# Designing a minibinder against a DUF6284 family protein

The target is a DUF6284 family protein from Micromonosporaceae.

Target sequence: MGKVPLHSLDLGQEPSINDLAAIEREWPLIEAELAVLDAEIALIYAADRGGPSPLDWRRLRRAEARVTRVAAELAARPVAWKAVA

Starting binder: SKEAARKLRKAIKDFKKDPSEESFKELIKLIEEFLKEDISEKDKERIEKYEIIIIYGFNQIIKGEATPEDLDELELAIETLDKLVLRIMLRQ

This is the structural model for those sequences.
Amino acid sequence: MGKVPLHSLDLGQEPSINDLAAIEREWPLIEAELAVLDAEIALIYAADRGGPSPLDWRRLRRAEARVTRVAAELAARPVAWKAVA
Amino acid sequence: SKEAARKLRKAIKDFKKDPSEESFKELIKLIEEFLKEDISEKDKERIEKYEIIIIYGFNQIIKGEATPEDLDELELAIETLDKLVLRIMLRQ
Repeated sequence: MGKVPLHSLDLGQEPSINDLAAIEREWPLIEAELAVLDAEIALIYAADRGGPSPLDWRRLRRAEARVTRVAAELAARPVAWKAVA
Repeated sequence: SKEAARKLRKAIKDFKKDPSEESFKELIKLIEEFLKEDISEKDKERIEKYEIIIIYGFNQIIKGEATPEDLDELELAIETLDKLVLRIMLRQ
């Protein structure tokens, strides 16, 4: 449960240590999610153009596998964000 | 709805072109409104995460402390949010 009260992050407010840790931890997942989204959108548009190619399907499969792997890695890690010293 | 997604995607484009306090506030408002739509909990969690990154990145910009890495992170979050909203809209 990584929900942050967004209204506590008004303009000009300094980011918290938790905000920075969330960004660092989630970065690889966001990159993997973008690749899945790109592949999915390409498949939807390909339906209008004669259907998806084998390359389109392979890209989706590879992107999905990466998301699964990265998500599992993040879920297996304890809260090991930057040591508070 | 598709209208909520369209409004949000426009706000994303406007913020990307001109990251001002006005475009930022409109973007956050429309993200919060979109989160009230009938979307999966998994997608809500993704959107909330991207929103946090956008807030952080904009704060760095207005402080004059944004690094190239901060800008790259902001851009990735914005692009990924836009694609997620598009995917949600196309699947409805």

All structures and binding effects described here are computed, not measured.

## Helix 3 and the contacts along helix 4

The first variant changes the binder with Y50->M, I62->S and E73->W. Y50 touches target I30 and hydrogen-bonds to E33, I62 has no lasting contact, and E73 lies against target W27, near the like-charged E24. Predicted binding is unchanged. M50 keeps only I30 and W73 spreads over target I23, E24 and W27, while binder K49 and T80 lose contacts, so gains and losses may cancel. The starting design remains the parent sequence.

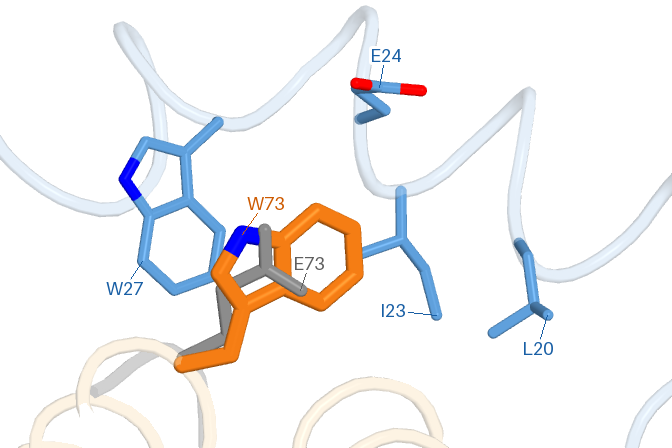
E73->W beside target L20, I23, E24 and W27, with the old side chain gray, the new one orange and target residues blue. In every panel, a dashed line is a polar contact in that particular model; only those that persist from model to model count as bonds in the text.

Y50->K alone replaces the ring that meets target I30 and E33. It is predicted to bind worse. K50 forms a salt bridge with E33, but leaves I30, the binder shifts, and binder K49 loses both those partners. The new charge pair probably cannot repay the lost nonpolar contact.

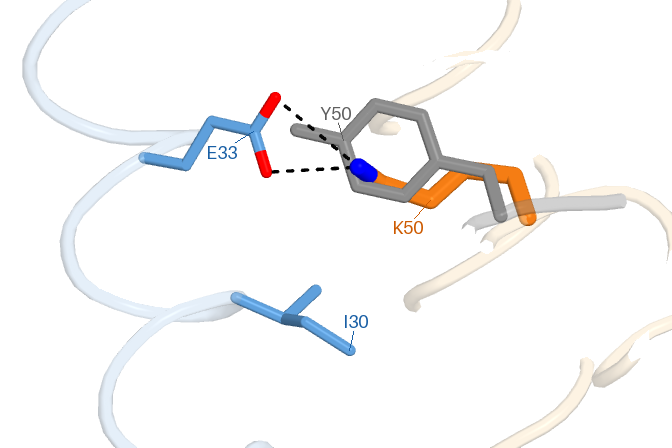
Y50->K with target I30 and E33.

Next come F24->W, L90->Y and R91->K. F24 rests on target L11, L90 on I44 and Y45, and R91 grazes E40 and I44. The result is a large predicted loss. The binder cannot be placed reliably; the larger rings may crowd the interface, but no single change can be blamed.

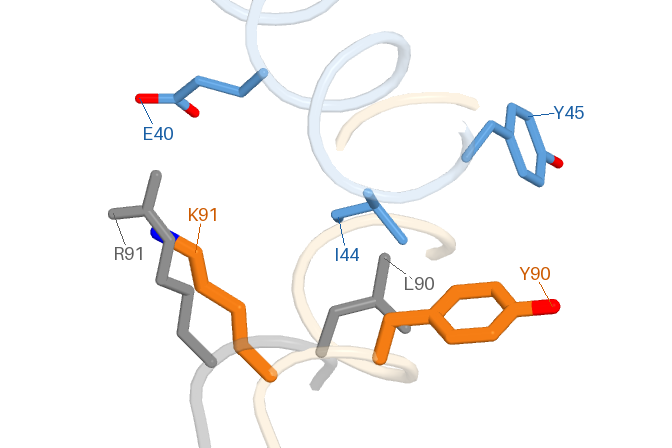
L90->Y and R91->K with target E40, I44 and Y45.

L86->A shortens a side chain that sits against target I41. This is computed to be strongly unfavorable, and no dependable binding arrangement emerges. Alanine is probably too small to cover I41, suggesting that this position needs bulk.

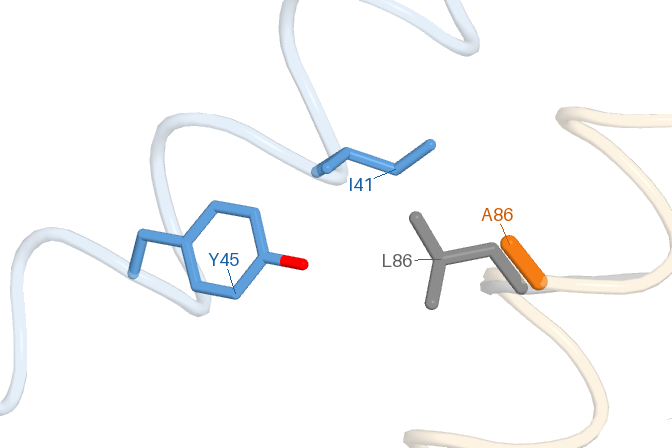
L86->A with target I41 and Y45.

K49->H, E51->Y and I52->E all fall in helix 3. K49 pairs with target E26 and E33 and touches I30; E51 brushes target L6, and I52 brushes V4 and L6. The variant is predicted to bind much worse. Its placement is uncertain, though trading lysine for histidine and adding glutamate plausibly suits this acidic surface poorly.

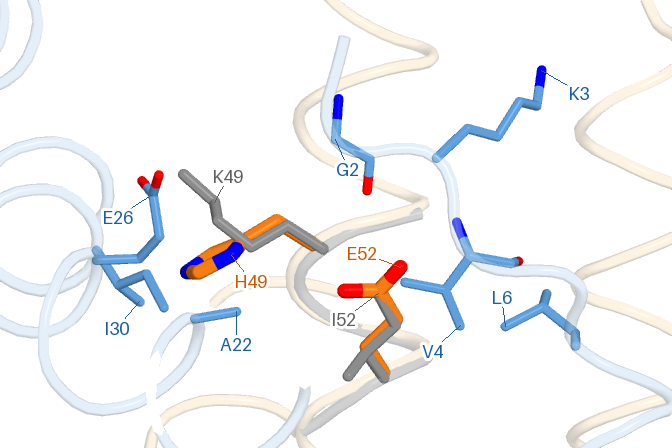
K49->H and I52->E, laid onto the earlier design's pose, with target G2, K3, V4, L6, A22, E26 and I30.

Another helix 3 variant combines E48->Q, Y50->I and Y56->M. E48 forms a salt bridge with target K3, Y50 meets I30 and E33, and Y56 leans on L20. A large loss is predicted. With no trustworthy model of the complex, the contacts cannot say which change matters.

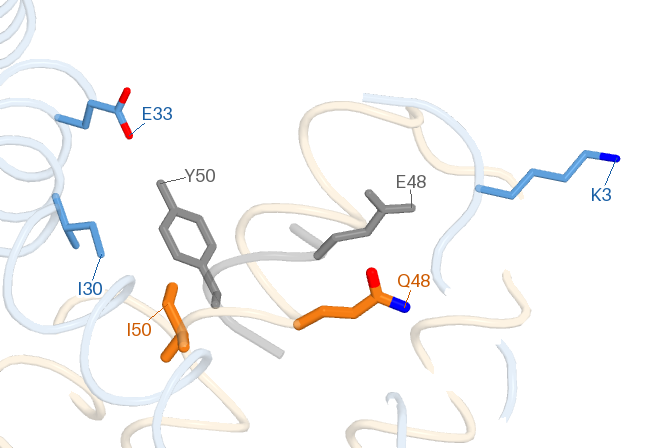
Y50->I and E48->Q with target K3, I30 and E33.

R87->S replaces an arginine that lies across target L37 and I41 and pairs with E40. The change is computed to be unfavorable. Serine hydrogen-bonds to E40 but reaches neither nonpolar residue, so arginine's long stem probably matters along with its charge.

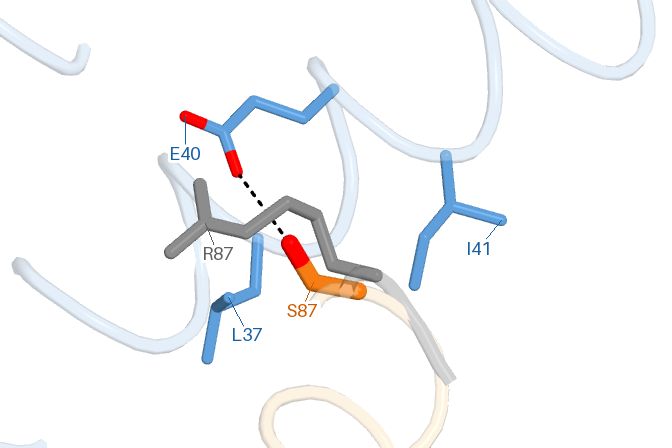
R87->S with target L37, E40 and I41.

## The surface around target E24 and W27

Y56->H, E69->K and E73->R are made together. Y56 touches target L20, E69 has no stable partner, and E73 sits on W27 close to E24. This variant is predicted to bind better and becomes the parent sequence. K69 and R73 both form salt bridges with E24, while R73 keeps W27 and H56 keeps L20. Elsewhere, binder I52 and I55 gain target D19 and P15, while L76 and T80 lose I30 and K49 loses E33. Turning repulsion into attraction is the likely benefit, although no change is isolated.

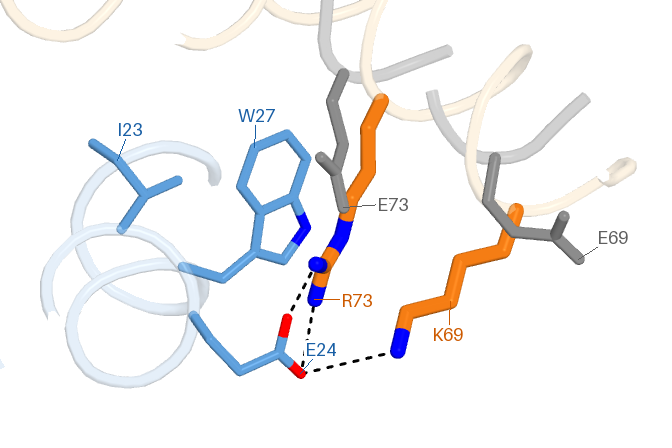
E73->R and E69->K with target I23, E24 and W27.

L76->F enlarges a residue that now touches target W27 and E31. It gives a predicted gain and joins the parent sequence. F76 keeps those partners and also reaches I30 and L34. The broad ring seems to fill this largely nonpolar patch better, outweighing the loss of binder Y50's hydrogen bond to target E33.

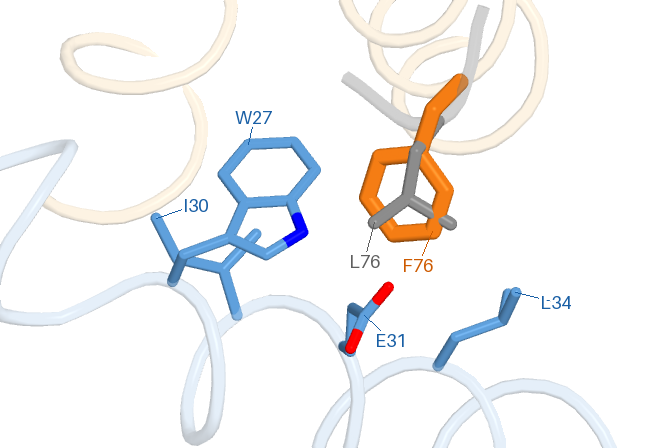
L76->F with target W27, I30, E31 and L34.

## From the edges of the interface to its center

Of R6->K, D43->E and R91->L, only the last alters a contacting residue: R91 touches target I44. The computed effect is neutral, and the changes are dropped. L91 still meets I44, while K6 and E43 find no partners, so position 91 does not appear to need its charge.

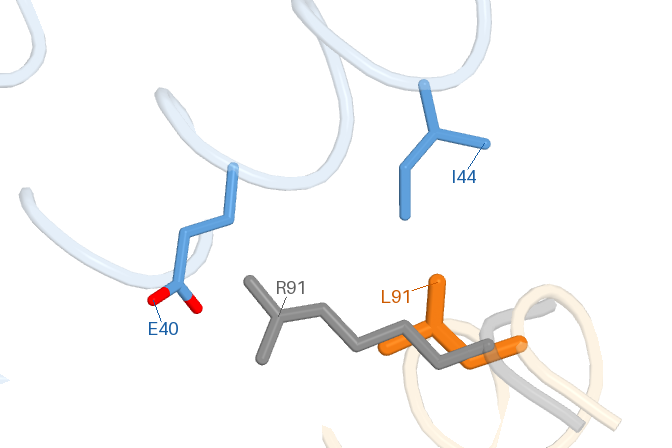
R91->L with target E40 and I44.

The next variant carries I53->K, K63->F and K83->D. I53 nestles against target I23 and W27, K63 pairs with E14, and K83 spans L37 and I41 while pairing with D38. It is predicted to bind far worse. The binder docks differently, with K53 at target L37 and E40, F63 without a partner, and D83 near the like-charged E26. Charging a nonpolar contact while removing salt bridges probably undermines the original arrangement.

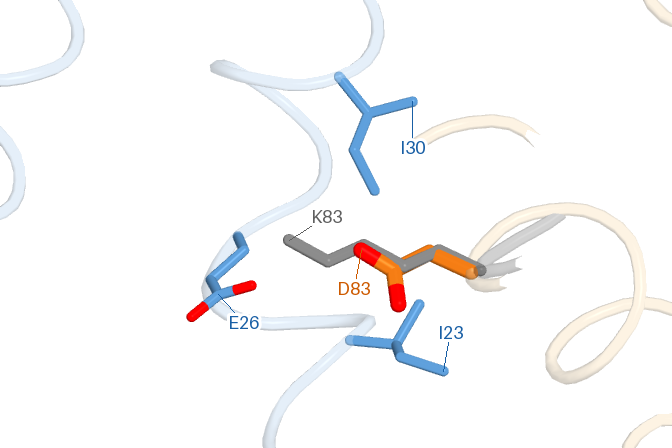
K83->D, with the old binder laid onto the new pose, beside target I23, E26 and I30.

R73->F replaces the arginine that pairs with target E24 and rests on W27. The predicted loss is large. F73 retains W27 but offers E24 nothing, and contact with target I23 passes from binder K49 to I52. A purely nonpolar group may be a poor neighbor for the E24 carboxylate.

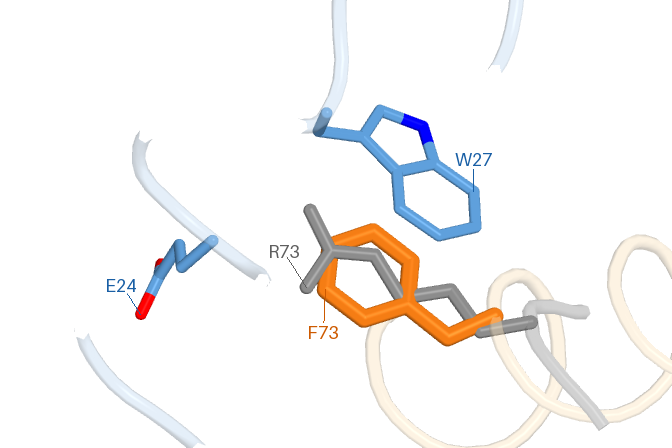
R73->F with target E24 and W27.

K63->R, T80->V and L84->Y alter the salt bridge to target E14, a glancing contact with L34 and L37, and a firmer one with L37, respectively. Predicted binding stays level, so the parent sequence stands. R63 keeps E14, V80 settles on L34 and Y84 keeps L37. Binder Y50 and N59 gain hydrogen bonds to target E33 and E14, without evident benefit.

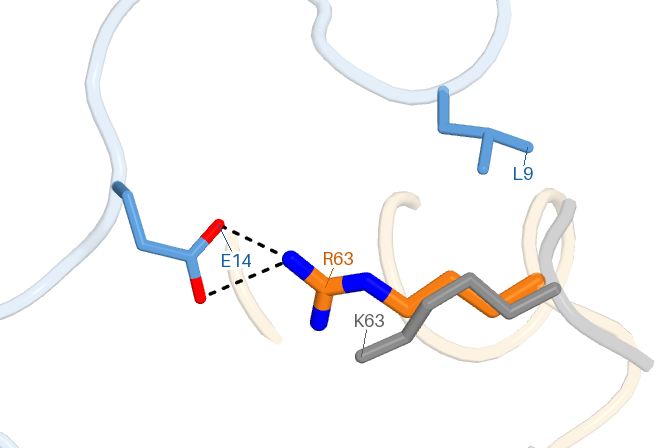
K63->R with target L9 and E14.

K17->N, R46->M and R91->L follow. K17 has no lasting contact, R46 pairs with target E33, and R91 touches I44. The set is computed to be neutral and is not kept. M46 lies against E33 and L91 against I44, suggesting that the salt bridge at position 46 is dispensable.

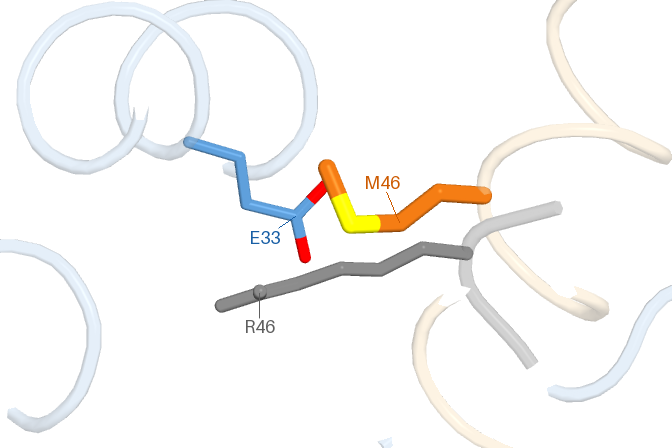
R46->M with target E33.

K49->N, Y50->W and L90->S affect separate patches. K49 touches target I23 and pairs with E26, Y50 now only skims I30, and L90 covers I44 and Y45. The combination is computed to be highly unfavorable. W50 contacts I30, but N49 hardly reaches its partners and S90 loses Y45. Either shortened side chain could be responsible, and a cost from the tryptophan cannot be excluded.

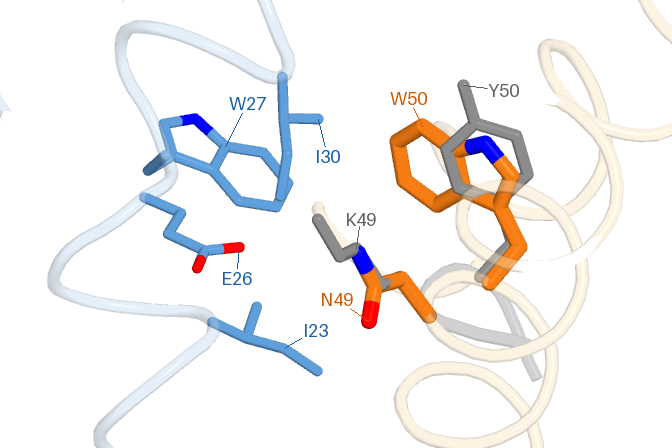
K49->N and Y50->W with target I23, E26, W27 and I30.

R46->H, K63->R and L86->Y replace the partners of target E33, E14 and I41, respectively. The variant is predicted to bind about as well as the parent sequence, which stays. H46 hydrogen-bonds to E33, R63 keeps its salt bridge, and Y86 covers I41 and Y45, hydrogen-bonding to the latter. Position 86 thus seems to accept a larger residue, in contrast to alanine.

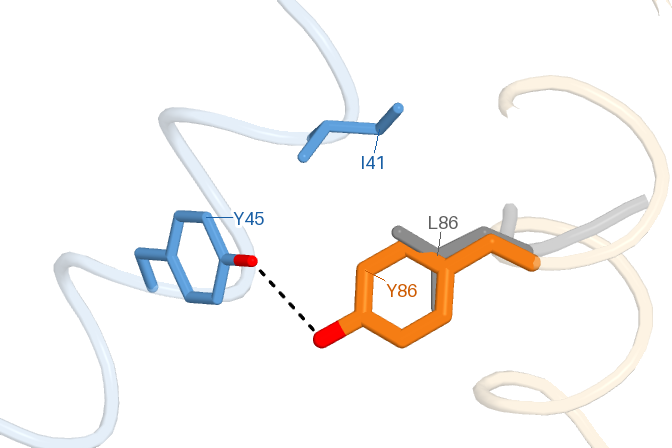
L86->Y with target I41 and Y45.

## Binder helix 2 and position 73

E21->D shortens a helix 2 residue that touches target L11. No appreciable change is predicted, and it is not adopted. D21 loses L11 while binder I55 picks up target Q13, so the L11 contact is either minor or compensated.

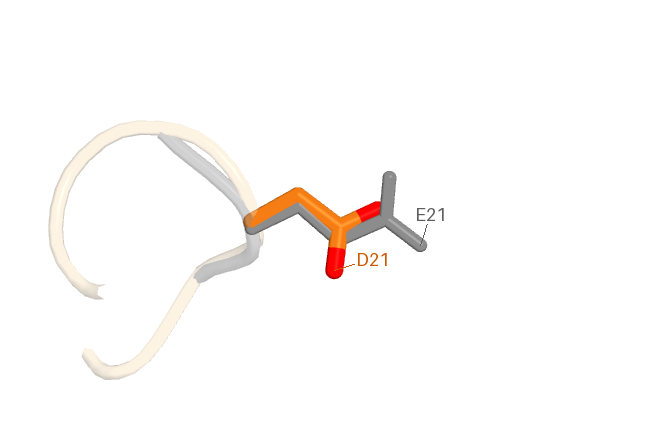
E21->D, with the old binder laid onto the new pose and no target residue close enough to draw.

E21->N, R46->H and R73->H are then combined. E21 touches target L11, R46 pairs with E33, and R73 meets E24 and W27. The computed outcome is neutral, leaving the parent sequence in place. N21 loses its contact, H46 hydrogen-bonds to E33, and H73 keeps W27 without the salt bridge. That bridge is therefore not essential in this combination; histidine may be polar enough to sit beside E24, or the other changes may compensate.

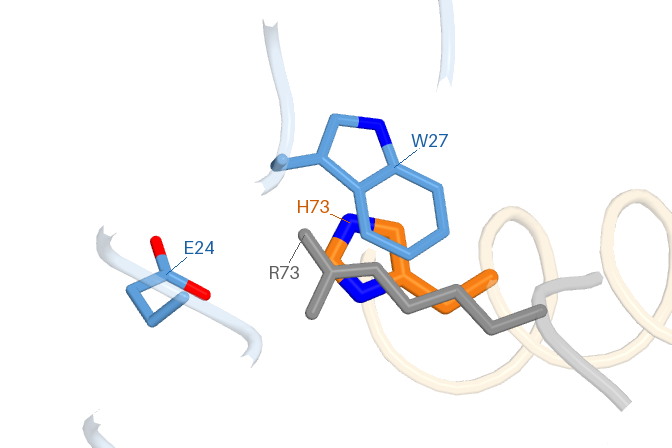
R73->H with target E24 and W27.

R73->L, on its own, also replaces the arginine at target E24 and W27. It is predicted to bind much worse. L73 keeps only W27, and target I23 again switches from binder K49 to I52. Phenylalanine and histidine show the same pattern, so contacts alone do not explain the differing outcomes. Polarity is a plausible distinction, though tryptophan was tolerated in the starting design, where it replaced a repelling glutamate.

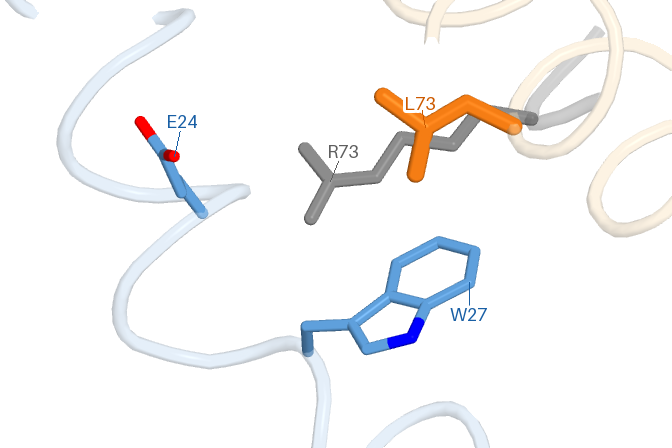
R73->L with target E24 and W27.

## What the target asks of a binder

The best design carries Y56->H, E69->K, E73->R and L76->F. It is predicted to bind far better than the starting design, with a confidently modelled interface.

Final binder: SKEAARKLRKAIKDFKKDPSEESFKELIKLIEEFLKEDISEKDKERIEKYEIIIIHGFNQIIKGEATPKDLDRLEFAIETLDKLVLRIMLRQ

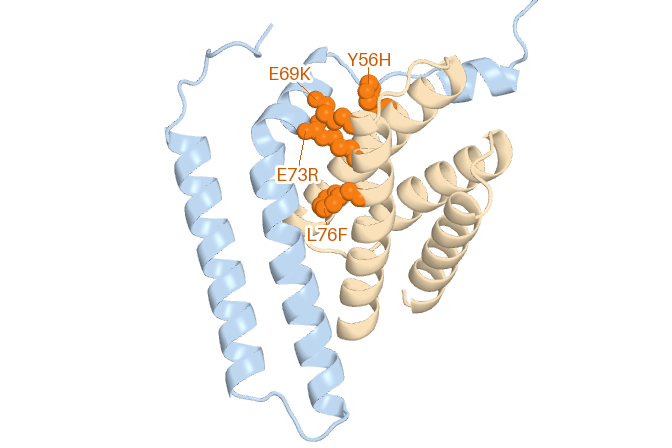
The whole final complex, with the target pale blue, the binder pale orange and side chains that differ from the start as orange spheres.

The predictions favor a binder that covers the target's nonpolar helical face and meets the flanking acids with long, basic side chains. Along binder helix 4, they favor an aromatic ring at 76 over target W27, I30 and L34, leucine or something larger at 86 against I41, and arginine at 87 across L37, I41 and E40. Near target E24, the favored pair is K69 and R73, with histidine at 73 tolerated in one combination.

Binder K49, I53, K83 and L90 also look worth keeping, although they were changed only alongside other residues. Positions 21, 46 and 91 appear forgiving, and 63 accepts either lysine or arginine.

The predictions argue against small residues at 86 or 87, lysine at 50, and leucine or phenylalanine in place of R73. More tentatively, they disfavor acidic side chains facing this already acidic target.